# Designing a nanobody against a bacterial nucleotidyltransferase domain

The target was a nucleotidyltransferase domain-containing protein from an Actinomycetes bacterium.

Target sequence: MEIAFGPVPLLKAAFEHISGVEAAAIFGSWAHRTLGRPGAPPADIDVLVVGTPDPAQIYDACSRVGATLRRQVNPTILTSHEWNQRTPFLDEVRRGGLLAIAGNLDEDSKE

The site combined a hydrophobic patch (Phe27, Leu78, Phe89, Leu90), a polar region (Ser29, His32, Arg33, Asp46), a strand running through Ile77, and a helix bearing Tyr59. The binder was a nanobody, numbered sequentially along its chain.

Starting nanobody: QVQLVESGGGLVQAGGSLRLSCAASGRTELIYFYGWFRQAPGKERDIVAAINLFGGSTYYADSVKGRFTISRDNAKNTVYLQMNSLKPEDTAVYYCNAKYLERGTGETGSSWGQGTQVTVSS

Computed backbone of the complex, before any changes:
Amino acid sequence: MEIAFGPVPLLKAAFEHISGVEAAAIFGSWAHRTLGRPGAPPADIDVLVVGTPDPAQIYDACSRVGATLRRQVNPTILTSHEWNQRTPFLDEVRRGGLLAIAGNLDEDSKE
Amino acid sequence: QVQLVESGGGLVQAGGSLRLSCAASGRTELIYFYGWFRQAPGKERDIVAAINLFGGSTYYADSVKGRFTISRDNAKNTVYLQMNSLKPEDTAVYYCNAKYLERGTGETGSSWGQGTQVTVSS
């Protein structure tokens, strides 16, 4: 059943063999609906990928997962340095919440 | 809250070139994606090329690799599609797309231009 293979498990599996992926998460309206915020059904799945992967491998993986889910999967690739910047875009991404796929985007602090 | 206006379409002979432009206005600071899509009669709207906010990384459909180039002028909030070595199969309405976040909520938004016709005669 396609529901049992939802976007997080599929993207995790697709990314696990791509070198350079330090962290990844779903952001935007898809993440919000999954986290329980009301709103319109999202058309696309927006994915943040942090690290230094080959962009071709990320786009190919997202295309394969998108074909399985019958939805567009749109990657946004940035370095760890870029992720740590304070920009209006990144502030809104953090404010809205994330649905983790790989690594931990908030794991910079030590206990 | 983002408006897009395409221009640059027209009629051109096979082997020719066109440059499409897409000017963005409104709340452009939260745009994270620009894409060019095309739709031929009776077909689905397909992605042609895209450019990412960070690093300027680009994507091209296999059918246009080596012939089409997407670029962005951040100062003008404009994205371009340079189309070279045009073929009759490139005939379609070309649409500009921008994806952005809504300020305050982080909801994903999407805007489309009106489309510009490209016709390539043999």

All structures and effects described here were obtained by computation, not by experiment. Every mutation was made in the binder, on the best design so far.

## 1. p.Arg103Asp

One would expect the p.Arg103Asp variant to bind about as tightly as the starting design. In CDR3, Arg103 only grazed target Pro88 and Glu92. Aspartate put a like charge near Glu92, but this peripheral position apparently tolerated it. The mutation was not kept.

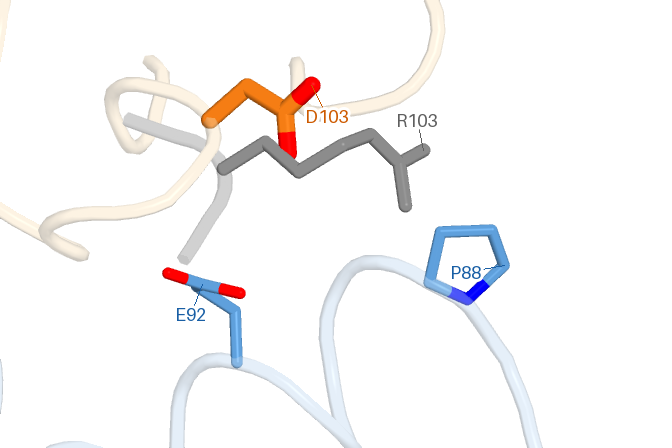
The p.Arg103Asp site near Pro88 and Glu92, with the old side chain gray, the new one orange and target residues blue. These views use one predicted model apiece and draw its polar contacts as dashes; the text counts only contacts that most of the models share.

## 2. p.Glu107Tyr

Our model suggested that p.Glu107Tyr greatly hindered recognition of the target. Glu107, in CDR3, had hydrogen-bonded to target Ser29 and His32 and formed a salt bridge with Arg33. Tyrosine merely rested against Ser29 and His32, probably a poor substitute for that polar network. Glutamate stayed.

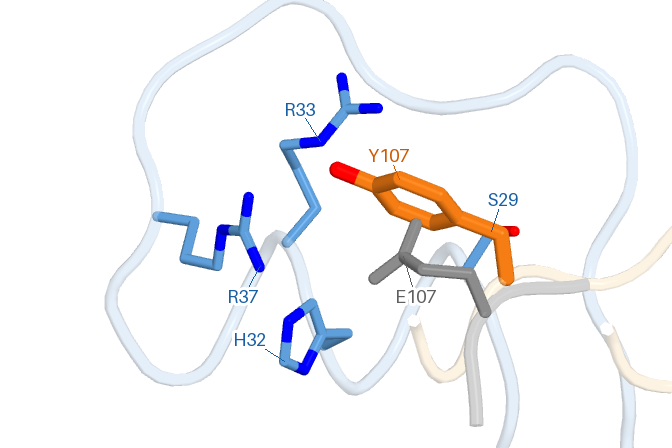
The p.Glu107Tyr site with target Ser29, His32, Arg33 and Arg37.

## 3. p.Gly106Ser

On the matter of p.Gly106Ser, predicted binding was essentially unaffected. Serine preserved this CDR3 residue's backbone hydrogen bond to target Glu92 and added further bonds to it. New hydrogen bonds often do little more than replace those made with water, which may explain the lack of gain. Glycine was retained.

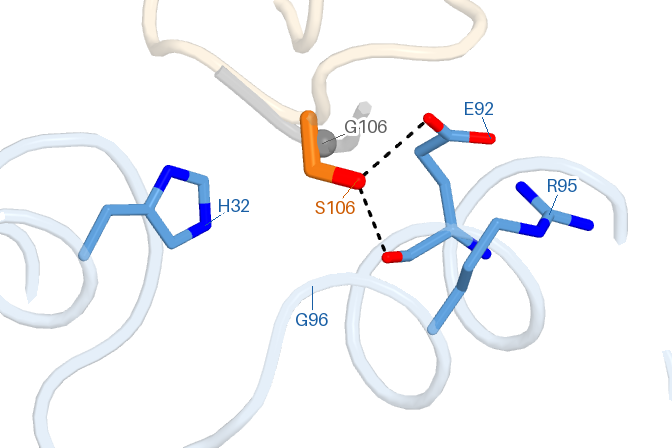
The p.Gly106Ser site with target His32, Glu92, Arg95 and Gly96.

## 4. p.Ser57Asn and p.Thr108Ser

One would expect the variant combining p.Ser57Asn and p.Thr108Ser to bind more tightly. In CDR2, Ser57 had lacked a stable contact, whereas asparagine hydrogen-bonded to the backbone of target Ile77. In CDR3, Ser108 kept threonine's bonds to target Ser29 and turned packing against Asp46 into a hydrogen bond. Either change could have helped, and both entered the best design so far.

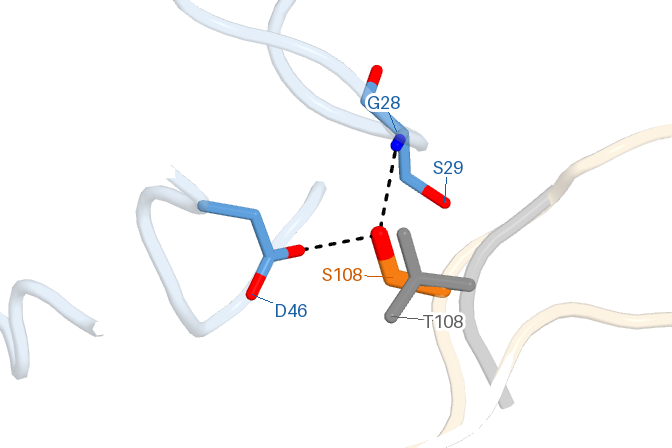
The p.Thr108Ser site with target Gly28, Ser29 and Asp46.

## 5. p.Glu102Ser and p.Arg103Ser

Our model suggested that p.Glu102Ser with p.Arg103Ser made little difference to recognition. Both CDR3 residues had only brushed target Glu92; Ser102 still did, while Ser103 had no lasting contact. Their charges seemed dispensable, and the pair was set aside.

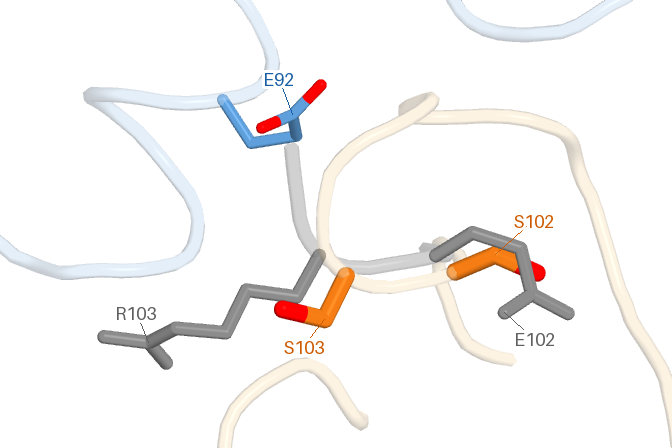
The p.Glu102Ser and p.Arg103Ser sites beside target Glu92.

## 6. p.Gly104Gln

With p.Gly104Gln, computed binding was about the same. The backbone hydrogen bond from this CDR3 position to target Glu92 disappeared, as did binder Leu30's packing on Glu92. Neither contact appeared essential, but glutamine offered no advantage and was dropped.

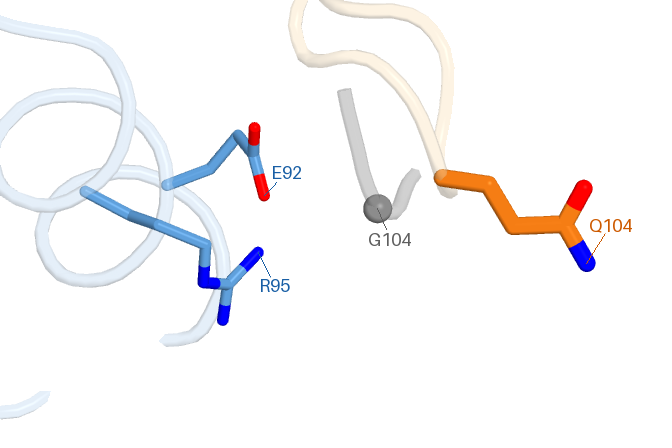
The p.Gly104Gln site with target Glu92 and Arg95.

## 7. p.Tyr59Gly

One would expect the p.Tyr59Gly variant to bind about as tightly as the best design so far. The binder's CDR2 Tyr59 had lain against target Ala56 and Tyr59, whereas glycine scarcely reached the target tyrosine. The contacts did not explain why losing a whole ring cost so little. Tyrosine remained.

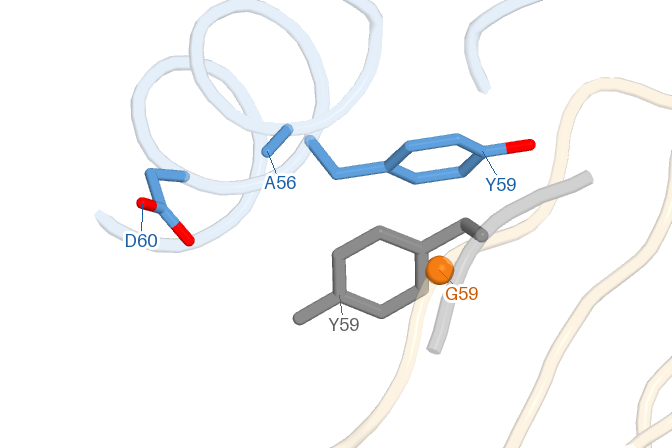
The binder's p.Tyr59Gly site with target Ala56, Tyr59 and Asp60.

## 8. p.Tyr32Leu and p.Tyr59Trp

Our model suggested that p.Tyr32Leu with p.Tyr59Trp hindered recognition. In CDR1, Leu32 still packed against target Phe27 and Phe89 but lacked the hydroxyl that had bonded to Asp46. Trp59 contacted target Tyr59 but not Ala56. Hydrogen bonds from binder Gly55 to target Glu82 and from binder Asn57 to target Ile77 also vanished. The loss could not be assigned to either mutation, and both were discarded.

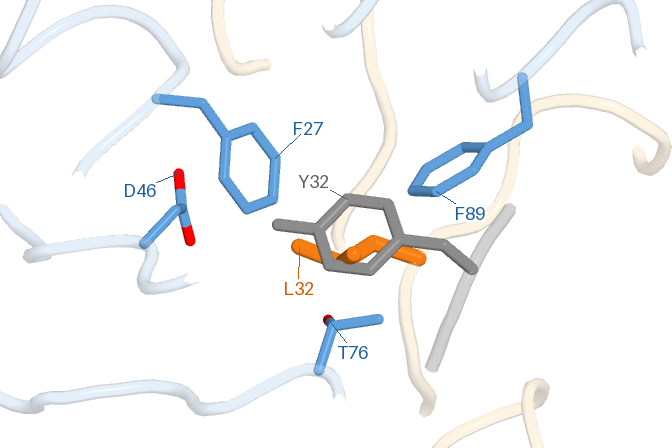
The p.Tyr32Leu site with target Phe27, Asp46, Thr76 and Phe89.

## 9. p.Glu107Ile

On the matter of p.Glu107Ile, predicted binding suffered. Isoleucine packed against target His32, but its hydrocarbon side chain could replace neither the hydrogen bonds to Ser29 and His32 nor the salt bridge to Arg33. It was rejected.

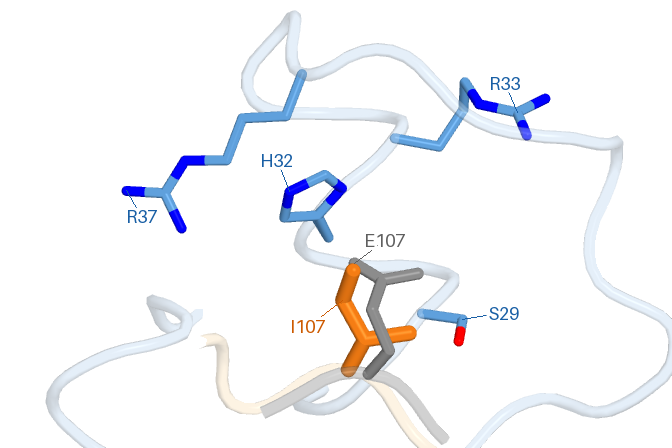
The p.Glu107Ile site with target Ser29, His32, Arg33 and Arg37.

## 10. p.Glu107Thr

One would expect the p.Glu107Thr variant to bind far more weakly. Despite its hydroxyl, threonine only packed against target His32, suggesting that polarity could not stand in for glutamate's reach and charge. Why it fared worse than isoleucine was unclear from the contacts. Glutamate was kept.

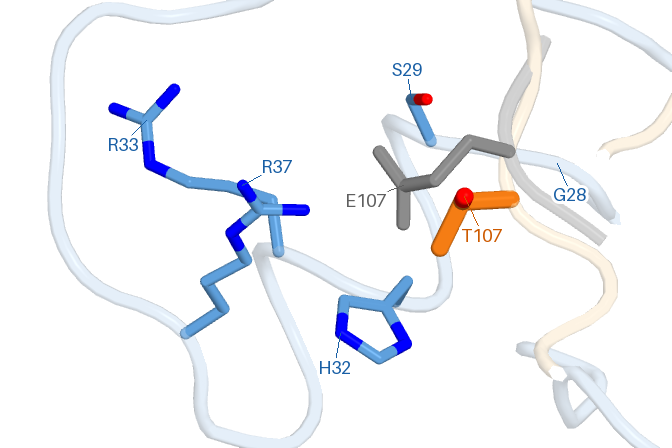
The p.Glu107Thr site with target Gly28, Ser29, His32, Arg33 and Arg37.

## 11. p.Glu107Tyr

Our model suggested that p.Glu107Tyr, now alongside Asn57 and Ser108, again greatly hindered recognition. This time tyrosine lay against target His32 and Gly39 and hydrogen-bonded to the backbone of Pro38 and Gly39. These bonds evidently did not make up for glutamate's network, and the variant was abandoned.

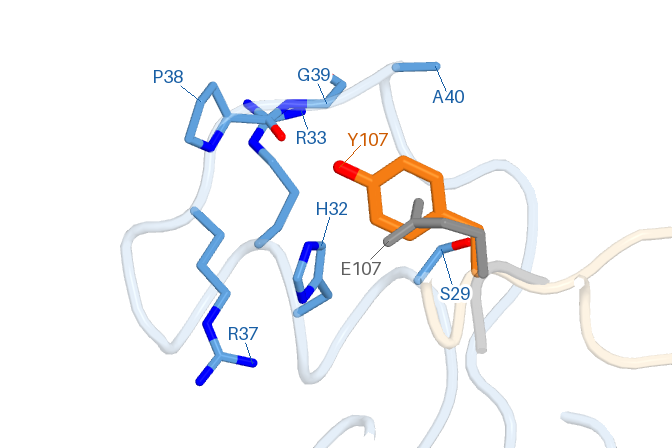
The p.Glu107Tyr site with target Ser29, His32, Arg33 and Arg37 through Ala40.

## 12. p.Phe33Trp

As for p.Phe33Trp, predicted binding improved. Phe33, in CDR1, had hardly reached target Tyr59, whereas tryptophan, larger and carrying a ring NH, hydrogen-bonded to it. Binder Asn52 and Asn57 also gained contacts along the target strand at Thr76 and Ile77, so the benefit may have been partly indirect. This became the best design so far.

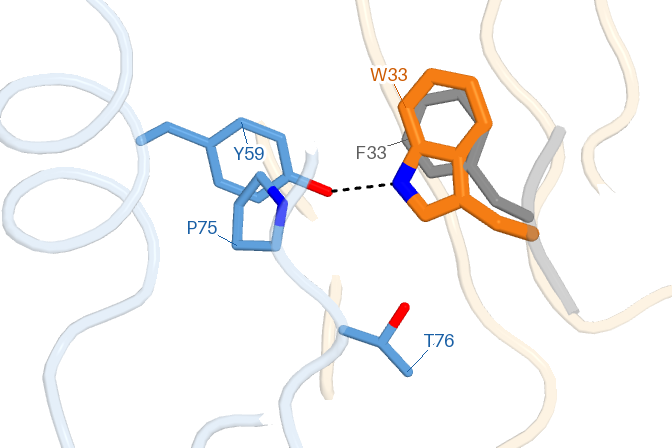
The p.Phe33Trp site with target Tyr59, Pro75 and Thr76.

## 13. p.Glu29Asp

One would expect the p.Glu29Asp variant to bind just as tightly as the best design so far. Neither acid made a persistent target contact from this CDR1 position, so shortening the side chain presumably mattered little. It was not adopted.

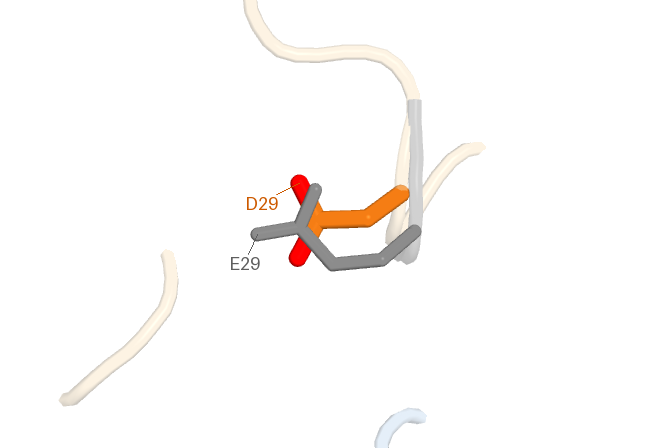
The p.Glu29Asp site, with no target residue close enough to be drawn.

## 14. p.Leu101Arg

Our model suggested that p.Leu101Arg severely hindered recognition. Leu101, in CDR3, had nestled against target Phe27, Phe89 and Glu92. Arginine lost Phe27 and formed no salt bridge with Glu92, while binder Leu30 lost its packing on target Pro88, Phe89 and Glu92. A charged group probably disrupted this hydrophobic cluster, and leucine stayed.

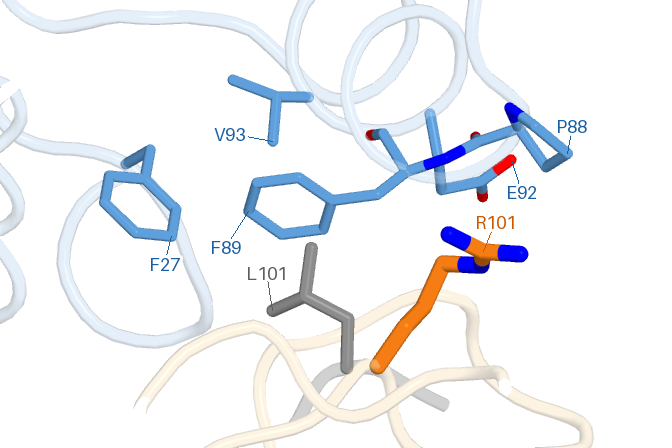
The p.Leu101Arg site with target Phe27, Pro88, Phe89, Glu92 and Val93.

## 15. p.Gly55Asp and p.Tyr59Phe

On the matter of p.Gly55Asp with p.Tyr59Phe, computed binding suffered. In CDR2, Asp55 traded glycine's backbone hydrogen bond to target Glu82 for one to the Ile77 backbone. Phe59 kept contact with target Tyr59 but lost Ala56. Binder Asn52 gained hydrogen bonds, yet Trp33 lost its bond to target Tyr59. Either mutation could have been responsible, and neither was kept.

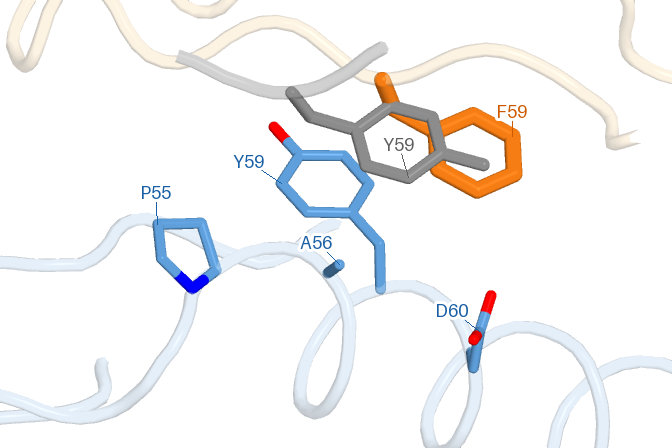
The binder's p.Tyr59Phe site with target Pro55, Ala56, Tyr59 and Asp60.

## 16. p.Glu107Ser

One would expect the p.Glu107Ser variant to bind more weakly. Short and uncharged, serine only skimmed target Ser29 and His32 and could not pair with Arg33. Backbone hydrogen bonds from binder Gly55 to target Glu82 and from binder Thr105 to target Arg37 were lost too. Glutamate again remained.

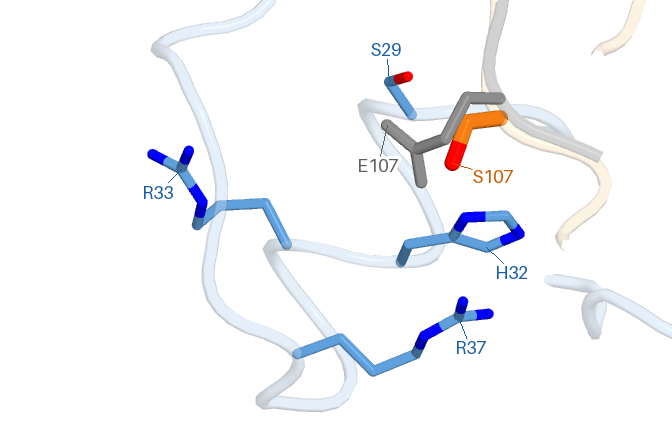
The p.Glu107Ser site with target Ser29, His32, Arg33 and Arg37.

## 17. p.Tyr32Lys and p.Gly55Leu

Our model suggested that p.Tyr32Lys with p.Gly55Leu greatly hindered recognition. Lys32 formed a salt bridge with target Asp46 but lost Thr76, and it placed a charge beside Phe27 and Phe89, a likely cost. Leu55 leaned on target Ile77 instead of bonding to Glu82, and binder Trp33 lost its hydrogen bond. The two effects could not be separated, and both mutations were rejected.

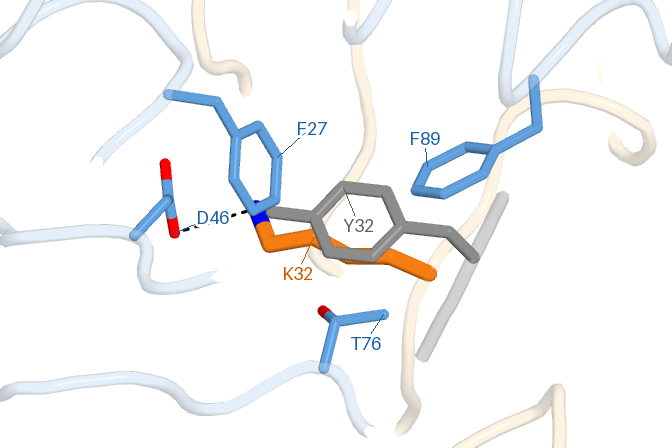
The p.Tyr32Lys site with target Phe27, Asp46, Thr76 and Phe89.

## 18. p.Gly55Gln

With p.Gly55Gln, predicted binding was essentially unaffected. Glutamine preserved the backbone hydrogen bond to target Glu82, showing that this contact did not require glycine. It added nothing, however, and was not carried forward.

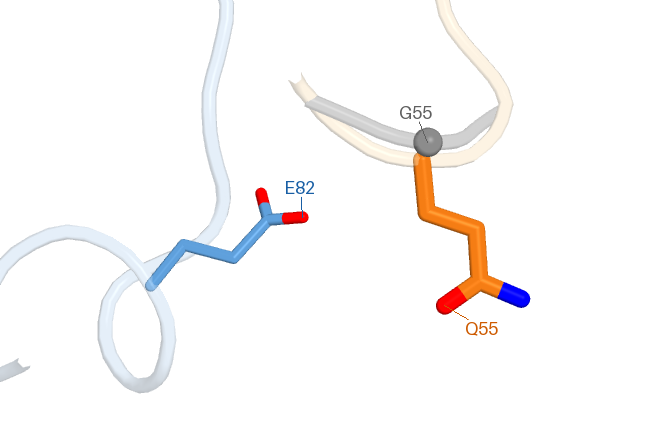
The p.Gly55Gln site beside target Glu82.

## 19. p.Leu53Phe

One would expect the p.Leu53Phe variant to bind more tightly. In CDR2, leucine had packed only against target Phe89, whereas phenylalanine also reached Thr87 and Leu90, plausibly covering the hydrophobic patch more fully. Binder Asn52 gained a hydrogen bond to target Glu82, although binder Tyr32 lost its bond to target Asp46. The mutation was kept.

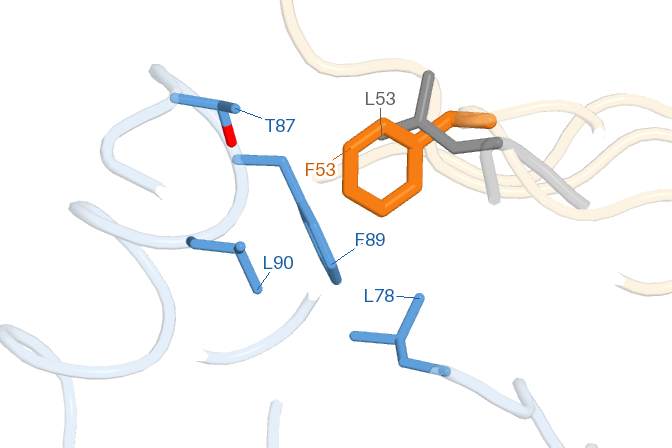
The p.Leu53Phe site with target Leu78, Thr87, Phe89 and Leu90.

## What the predictions favored

The best design overall carried p.Phe33Trp, p.Leu53Phe, p.Ser57Asn and p.Thr108Ser. It was predicted to bind far better than the starting nanobody, with a confidently modelled interface.

Final nanobody: QVQLVESGGGLVQAGGSLRLSCAASGRTELIYWYGWFRQAPGKERDIVAAINFFGGNTYYADSVKGRFTISRDNAKNTVYLQMNSLKPEDTAVYYCNAKYLERGTGESGSSWGQGTQVTVSS

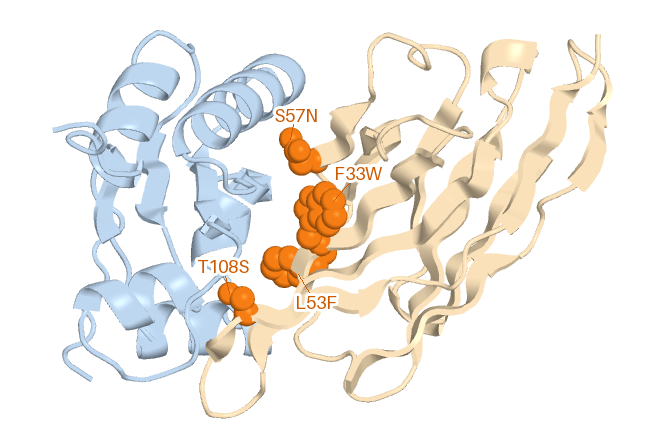
The final complex, with the target pale blue, the binder pale orange and the side chains that differ from the start as orange spheres.

The predictions favored hydrophobic side chains around target Phe89: leucine at binder position 101 and phenylalanine at 53, accompanied by Leu30, Tyr32 and Phe54. At binder position 107 they favored glutamate, whose reach and charge suited target Ser29, His32 and Arg33. Tryptophan at 33 supplied a hydrogen bond to target Tyr59, and the binder's Asn57 and Ser108 helped as a pair, near target Ile77 and Asp46 respectively.

The changes to avoid were replacing Glu107 and putting arginine at 101. Substituting Tyr32 also looked risky, though it was never tested alone. Binder positions 29, 102, 103, 104 and 106 tolerated the mutations tried without predicted gain, even when hydrogen bonds were added.